The target is an isochorismatase hydrolase from Alphaproteobacteria. The site in question is a patch of helices and loops where charged and nonpolar side chains lie close together, and a 92-residue minibinder meets it with its first two helices. All structures and outcomes described here come from computation rather than experiment.

Target sequence: MQFSAIPQHIVDRVVDRRGALHIHQNIDPTKTALVVIDLQNCFMVEELAFAYSCGAIKLVPIVNRVADEVRRAGGKVFWIRNTISEDMRENWSNWFAMNGYDPERAARREVNMIVGSPGHQIHSDLVIAPQDEIVDKHRFSAFIQGSSDIDDRLRAQGIDTLIFAGIATNVCCESSARDAMMLNYKVIVVTDATAAATEEEQLASLSIIYSNFGDVMEADMVVACLRNGAERLSAGNAEVHAAPNG

Starting binder sequence: SKAKRAFRKIFIKLANKAFEFTKKNPEYRKKFKLLNKLAVKFYAKASDEQLKEMKAGLIANQDKNPKDLLSWMVDAFGHFVEHGTLDGFDLG

This is the structural model for those sequences.
């Protein structure tokens, strides 16, 4: 989905409040992480599907490009896996109740989404570098209490800016982006590196994120911001090294 | 349950062997899709006793090469899905 799909009255309201179309263009790549949500075989490979998303495979080349640009600019890449654990039946029982507890759907979840299963693995066409981190989450949001340790990992590395990609835009991506903003991260959601089940759900999610939780950008704009940030750091480094006393 | 956890441990190990085999041998992807579908149907319906019985069968056959393991698992889970029991299937 392109940025131009956001309704003009929402854009006008945001610009009126912020004084600018975008808020997080001035990226410091060394304080930036790409957070890739749930691009796993159980959503992307039909023979392993818990909940098959036929549109998710189209994100792979875009995510690989953004991840490569983040690494080159000195940022970090985090791969998030939606992960079923045994204790979730007790400490997140309301989610199981809300899903109607269909035995075959529950079995697909346990067979294809549990740690170590083929369905739990990140899709093999995604390029994971050795310096990248893989994080298992146990809720929709990666940041909510009881979900993962990603907040601790990010803070330990001095990360203050998060770029979100993956699926589903209106569930795991949105809940993570909203929580991250409330935890005082700068948040960018990539409009063409995220997908929901429908265009209506995609647009609604991007609109609420843009309105109140951070910025939304196409991948081309994210890459440009990363390159500009890297150039600013190189120019600053050149001046430091040129100084006689360092 | 305990029976489900114990079954998943051995099944995940063997499913990974079969999945890695199908990455190298794409002609077996349809059979792996069938395996996954049948295993899900078994897991959804099986009693604790049937889970323990299938676990024992998986352990007894775990050293088969990946091709024969994939075929054996399809036959075992397929037998249960067809008959509602493991009776009459040689688990080893």
């Amino acid at each position: 989905m392109q940025f131009s799909a956001i309704p003009q009255h929402i854009v006008d309201r945001v610009v009126d409040r912020r004084g600018a179309l975008h808020i997080h263009q001035n990226i410091d790549p060394t304080k930036t992480a790409l957070v890739v949500i749930d691009l796993q075989n159980c959503f992307m490979v039909e023979e392993l599907a818990f909940a098959y998303s036929c549109g998710a495979i189209k994100l792979v080349p875009i995510v690989n490009r953004v991840a490569d640009e983040v690494r080159r600019a000195g940022g970090k890449v985090f791969w998030i896996r939606n992960t079923i654990s045994e204790d979730m039946r007790e400490n997140w029982s309301n989610w199981f109740a809300m899903n109607g507890y269909d035995p075959e759907r529950a079995a697909r979840r346990e067979v294809n989404m549990i740690v170590g299963s083929p369905g739990h693995q990140i899709h093999s066409d995604l390029v994971i570098a050795p310096q990248d981190e893989i994080v298992d989450k146990h809720r929709f949001s990666a940041f909510i209490q009881g979900s993962s340790d990603i907040d601790d990992r990010l803070r330990a590395q001095g990360i203050d800016t998060l770029i979100f990609a993956g699926i589903a835009t209106n569930v795991c991506c949105e809940s993570s982006a909203r929580d991250a903003m409330m935890l005082n991260y700068k948040v960018i959601v990539v409009t063409d590196a995220t997908a929901a089940a429908t265009e209506e759900e995609q647009l609604a999610s991007l609109s609420i994120i843009y309105s109140n939780f951070g910025d939304v950008m196409e991948a081309d704009m994210v890459v440009a911001c990363l390159r500009n940030g890297a150039e600013r750091l190189s120019a600053g480094n050149a001046e430091v090294h040129a100084a006689p006393n360092g | 349950s305990k029976a489900k956890r114990a079954f998943r441990k051995i099944f995940i190990k063997l499913a990974n062997k079969a999945f890695e085999f199908t990455k190298k041998n794409p002609e077996y992807r349809k059979k792996f899709k069938l395996l996954n579908k049948l295993a899900v149907k078994f897991y959804a319906k099986a009693s604790d006793e049937q889970l323990k019985e299938m676990k024992a069968g998986l352990i007894a056959n775990q050293d088969k090469n990946p091709k024969d393991l994939l075929s054996w698992m399809v036959d075992a889970f397929g037998h249960f899905v067809e008959h509602g029991t493991l009776d009459g299937f040689d688990l080893g």

At the outset, binder helix 1 runs from the target's E86 along the target loop spanning I114 to Q121. Binder helix 2 reaches from another target loop, at E46 to L48, across the target helix that carries P103 to N112. Each candidate is made from the best design so far, called the parent, and is compared with it.

The first candidate, R29K/K45H, boosts predicted affinity for the target. Both replacements lie in binder helix 2. At position 29, arginine forms a salt bridge with the target's E47, whereas lysine simply rests against it. At position 45, lysine has no lasting partner, but histidine lies against the target's E104 and hydrogen-bonds to it. The binder's A44 also comes to touch that glutamate, while its I12 loses touch with the target's I114. The added contacts at the glutamate plausibly outweigh the lost salt bridge, although neither replacement is tested alone. Both are carried forward in the new parent.

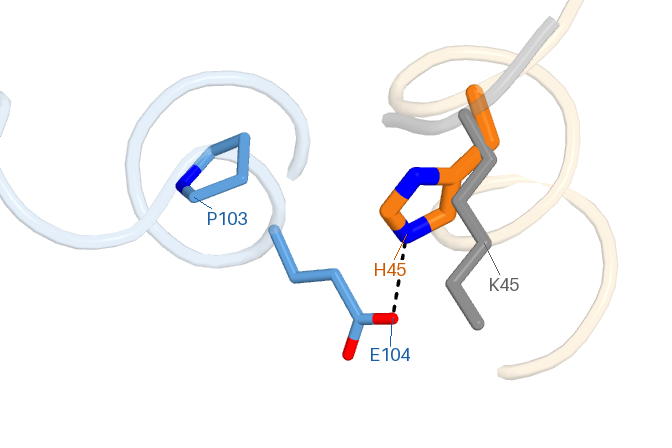
K45H beside target residues P103 and E104, with the old side chain in gray, the new one in orange and the target's residues in blue. These views use one predicted model apiece and draw its polar contacts as dashes; a bond that most other predictions lack is treated as absent in the text.

For I12L/V40F, the short version is that predicted binding hardly changes. On binder helix 1, leucine at position 12 keeps contact with the target's S117 and exchanges G116 for I114. On helix 2, valine at position 40 touches the target's E104, A107, R108 and V111, but the larger phenylalanine retains only R108 and V111. The binder's N36 also loses its hydrogen bond to the target's N112. The contacts do not explain why these losses cost so little. The parent stays as it is.

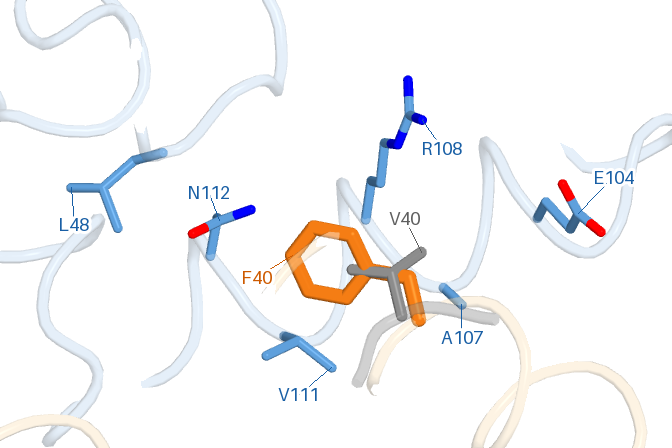
V40F with the surrounding target residues, including E104, A107, R108 and V111.

N16V/F32R is modelled as a probable impairment of binding. The amide of N16, on binder helix 1, hydrogen-bonds to the target's Q121 and to the backbone of its G116. Valine has no polar group to do this and keeps only the contact with the target's P118. On helix 2, arginine at position 32 gains a salt bridge to the target's E47 but gives up the phenylalanine's contact with the neighboring L48. Either the missing hydrogen bonds or the missing nonpolar contact could account for the decline, and neither replacement is kept.

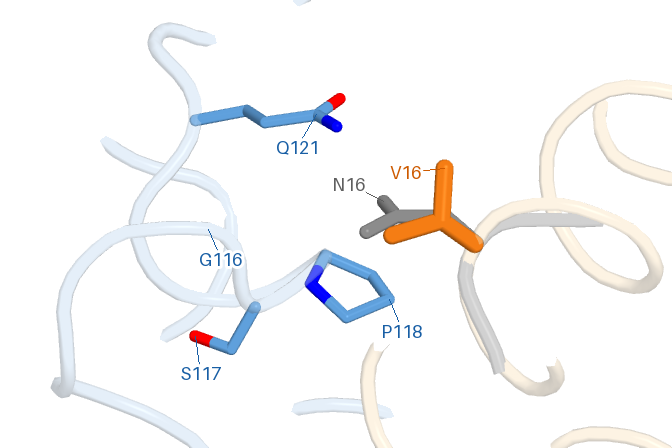
N16V next to target residues G116, S117, P118 and Q121.

The K33M/V40E candidate looks, in the prediction, like neither a better nor a worse binder than the parent. Methionine at position 33 of helix 2 gives up the lysine's salt bridge with the target's E46 and lies against its E47 and L48. Glutamate at position 40 leaves the target's E104 and A107, stays against R108 and V111, and adds a hydrogen bond to N112. Helix 1 picks up some contacts, but its N16 loses the bond to the target backbone. Gains and losses appear to cancel, and the parent is retained.

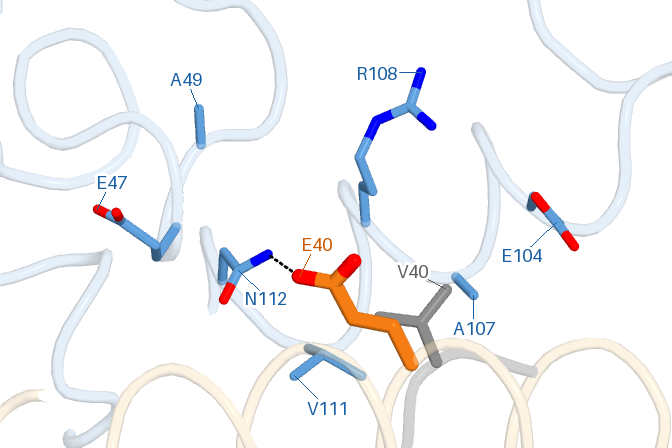
V40E among target residues that include A107, R108, V111 and N112.

Relative to the parent, F19Y is expected to be neutral for binding. The phenylalanine on binder helix 1 touches the target's N41, L48 and P118, and tyrosine keeps the leucine and proline contacts. This suggests that the useful part is the ring, which both side chains offer to those nonpolar partners. The added hydroxyl finds no hydrogen bond on the target, and the replacement is not adopted.

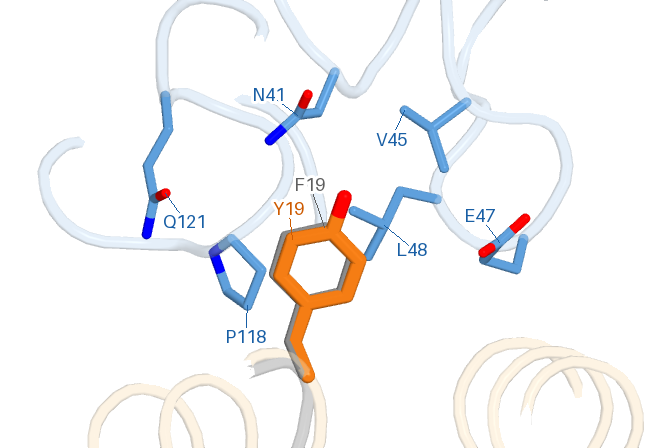
F19Y with nearby target residues, including N41, L48 and P118.

The Y43N/A44L pair compromises predicted affinity for the target. On binder helix 2, Y43 spreads across the target's A107, E110 and V111 and hydrogen-bonds to the glutamate, while the shorter asparagine reaches only the valine. Leucine at position 44 touches more than alanine does, adding the target's P103 and A107 to E104. Elsewhere, the binder's H45 loses its hydrogen bond to the target's E104, and the binder's R5 parts from the target's E86. Removal of the tyrosine is a plausible cause, though the bulkier leucine may also disturb its neighbors. The candidate is set aside.

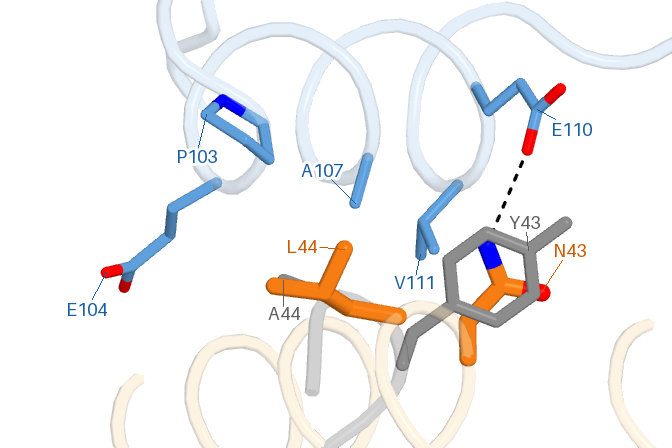
Y43N and A44L opposite target residues P103, E104, A107, E110 and V111.

The prediction for I12F, in brief, is much better binding. In the parent, this isoleucine on helix 1 touches the target's G116 and S117. Phenylalanine keeps both and extends to the target's V111 and I114, spanning the end of the target helix and the loop that follows. The gain belongs to this replacement alone, and the likely reason is that the broad ring covers nonpolar surface more fully than either isoleucine or leucine can. I12F joins the parent.

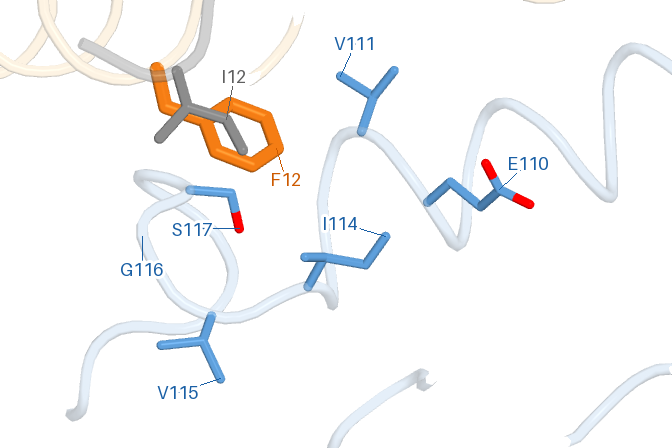
I12F alongside target residues that include V111, I114, G116 and S117.

K37D comes out of the computation as a probable wash. The lysine on binder helix 2 makes no stable contact with the target, and aspartate in its place forms a salt bridge with the target's R108. The charges are complementary, but an ion pair at a protein surface often does little more than repay the cost of displacing water, which may be the case here. The parent keeps its lysine.

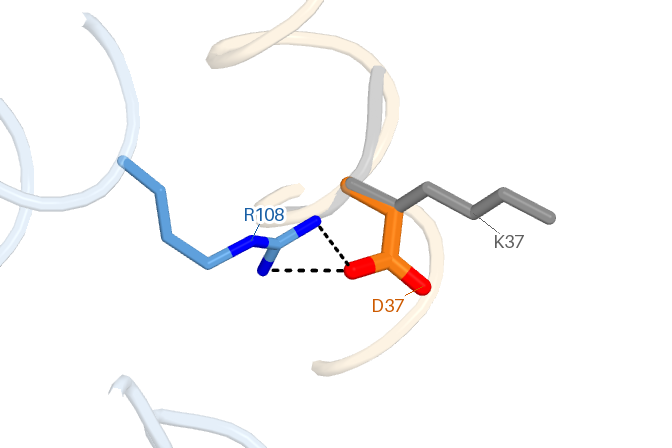
K37D and target residue R108.

In the model, the F32R/H45R candidate looks like a worse binder than the parent. Arginine at position 32 again loses the target's L48, and this time it touches E47 without forming a salt bridge. Arginine at position 45 does not hold the target's E104 as histidine does, and the binder's A44 loses that residue too. A positive charge near a glutamate evidently does not guarantee a pairing. Contacts are lost at both ends of the binding face of helix 2, so the decline cannot be assigned to one replacement. Both are dropped.

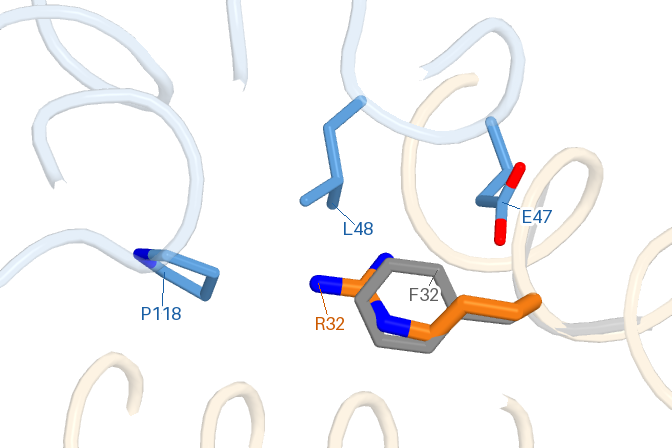
F32R near target residues E47, L48 and P118.

F32L/K37D is predicted to be beneficial for binding, relative to the parent. Leucine at position 32 preserves the phenylalanine's contacts with the target's E47 and L48. Aspartate at position 37 again pairs with the target's R108, which now also hydrogen-bonds to the binder's N36, and the binder's V40 gains contact with the target's E104. Since K37D alone makes little difference to the same parent, the leucine appears to be needed, acting either by itself or together with the aspartate. Perhaps a smaller nonpolar side chain lets helix 2 settle more favorably. Both replacements pass into the parent.

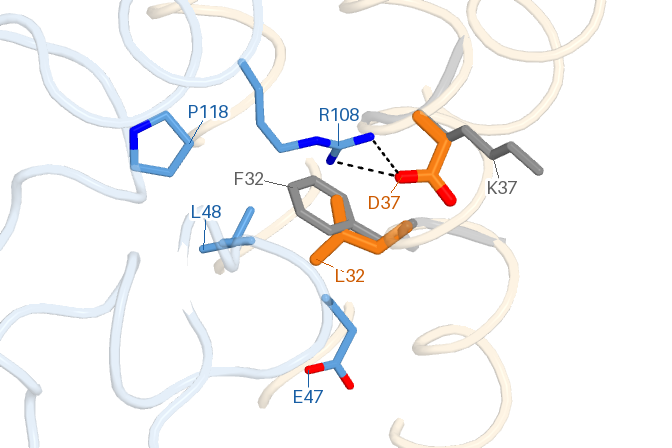
F32L and K37D with target residues E47, L48, R108 and P118.

The V40W/Y43V pair lowers computed affinity for the target. Tryptophan at position 40 keeps the target's R108 and V111 and reaches its A49, but leaves E104 and A107. Valine at position 43 still touches the target's A107 and V111 but loses all contact with E110, including the hydrogen bond. The binder's R8 also loses its salt bridge to that glutamate, and the binder's N36 no longer bonds to the target's R108 or N112. Moving bulk from one turn of helix 2 to the preceding one seems to unsettle the surrounding polar network. The parent stands.

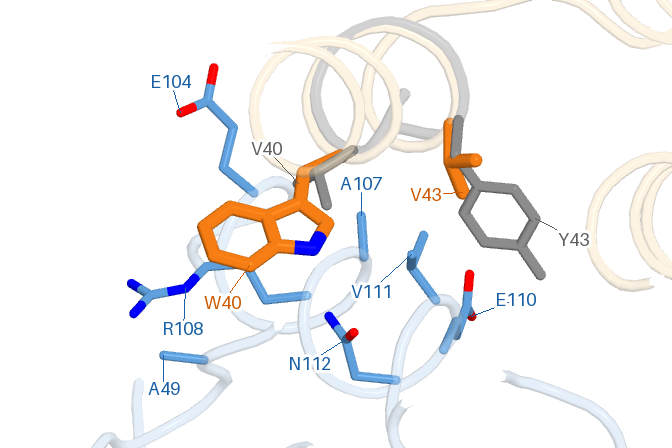
V40W and Y43V facing target residues that include A49, A107, R108, E110 and V111.

For A15K, the short answer is likely no change in modelled binding. The alanine on binder helix 1 sits against the target's P118. Lysine keeps that contact and is long enough to hydrogen-bond to the target's N112, but the bond between the binder's N36 and the target's R108 disappears. One polar interaction may simply be traded for another, and alanine remains in the parent.

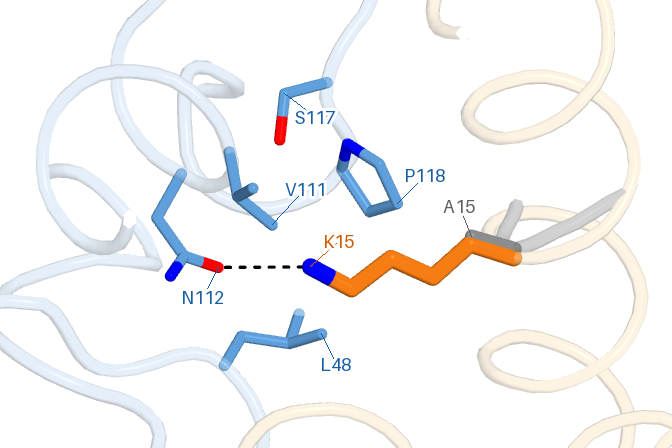
A15K with neighboring target residues, including N112 and P118.

F11E/L32P is computed to be a large impairment of binding. F11, on binder helix 1, only grazes the target's V111, and glutamate there finds no regular partner. Proline at position 32 keeps the target's E47 but loses its L48. The binder's F19 also comes away from the target's N41 and P118, and the binder's K29 from the target's E47. Proline lacks the backbone hydrogen needed for helical bonding and may distort helix 2, while a charge in place of F11 could upset the binder's own packing. The two effects cannot be separated, and neither replacement is retained.

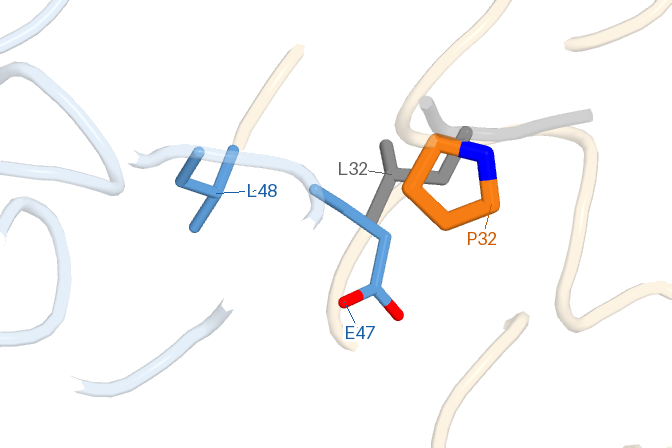
L32P beside target residues E47 and L48.

The R5N candidate is predicted to bind neither better nor worse than the parent. The arginine, early in binder helix 1, lies against the target's E86 and forms a salt bridge with it, whereas asparagine makes only a glancing contact. That ion pair appears dispensable, possibly because the binder's R8 also pairs with the same glutamate. The parent is unchanged.

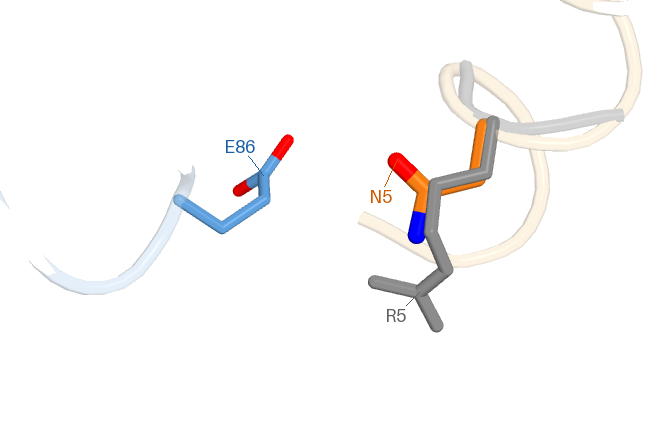
R5N and target residue E86.

Relative to the parent, F12I/D37K is expected to be strongly detrimental to binding. Both positions return to their starting residues. Isoleucine at position 12 still touches the target's I114, G116 and S117 but falls short of its V111. Lysine at position 37 forfeits the salt bridge with the target's R108, and the binder's N36 loses its bond to that arginine. A salt bridge gained between the binder's K33 and the target's E46 does not make up the difference. The earlier single replacements suggest that losing the ring matters more, although they were made in other backgrounds. The candidate is not kept.

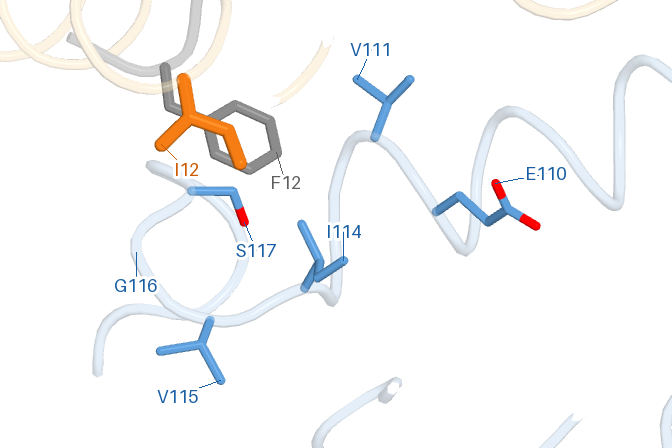
F12I with target residues that include V111, I114, G116 and S117.

The best design overall is therefore the parent carrying I12F/R29K/F32L/K37D/K45H. It is predicted to bind far better than the starting design, and its interface is modelled with confidence.

Final binder sequence: SKAKRAFRKIFFKLANKAFEFTKKNPEYKKKLKLLNDLAVKFYAHASDEQLKEMKAGLIANQDKNPKDLLSWMVDAFGHFVEHGTLDGFDLG

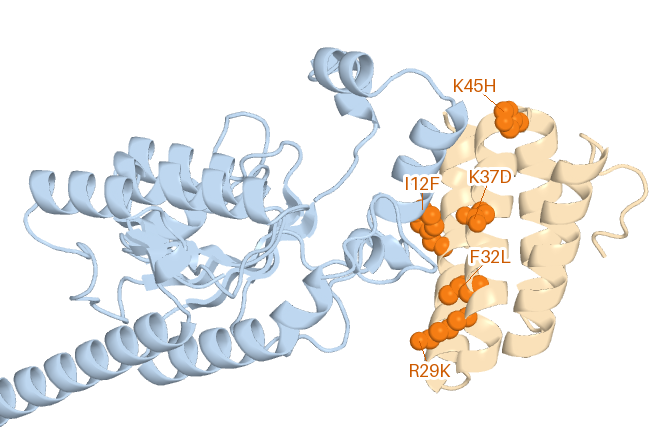
The whole final complex, with the target in pale blue, the binder in pale orange and the side chains that differ from the start as orange spheres.

On binder helix 1, the predictions most clearly favor phenylalanine at position 12, where it reaches the target's V111 as well as the loop from I114 to S117. The best design also keeps asparagine at position 16 for hydrogen bonds to the target's G116 and Q121, and an aromatic ring at position 19 against the target's L48 and P118. The binder's R8 pairs with the target's E86 and E110, though its contribution is untested. Positions 5 and 15 tolerate the replacements tried.

On helix 2, the predictions favor a nonpolar side chain at position 32 against the target's L48, best seen with leucine accompanied by aspartate at position 37 opposite the target's R108. Around these, the favored arrangement has the binder's N36 bonding to the target's R108 and N112, tyrosine at position 43 reaching the target's E110, and histidine at position 45 holding the target's E104. Valine suffices at position 40, where no candidate with a larger residue improves on its parent. The replacements to avoid are inferred from paired changes and are thus less certain: arginine or proline at position 32, glutamate at 11, valine at 16, a short side chain at 43 and arginine at 45. Overall, the predictions reward covering the target's nonpolar residues while preserving the nearby hydrogen bonds more than they reward an added salt bridge on its own.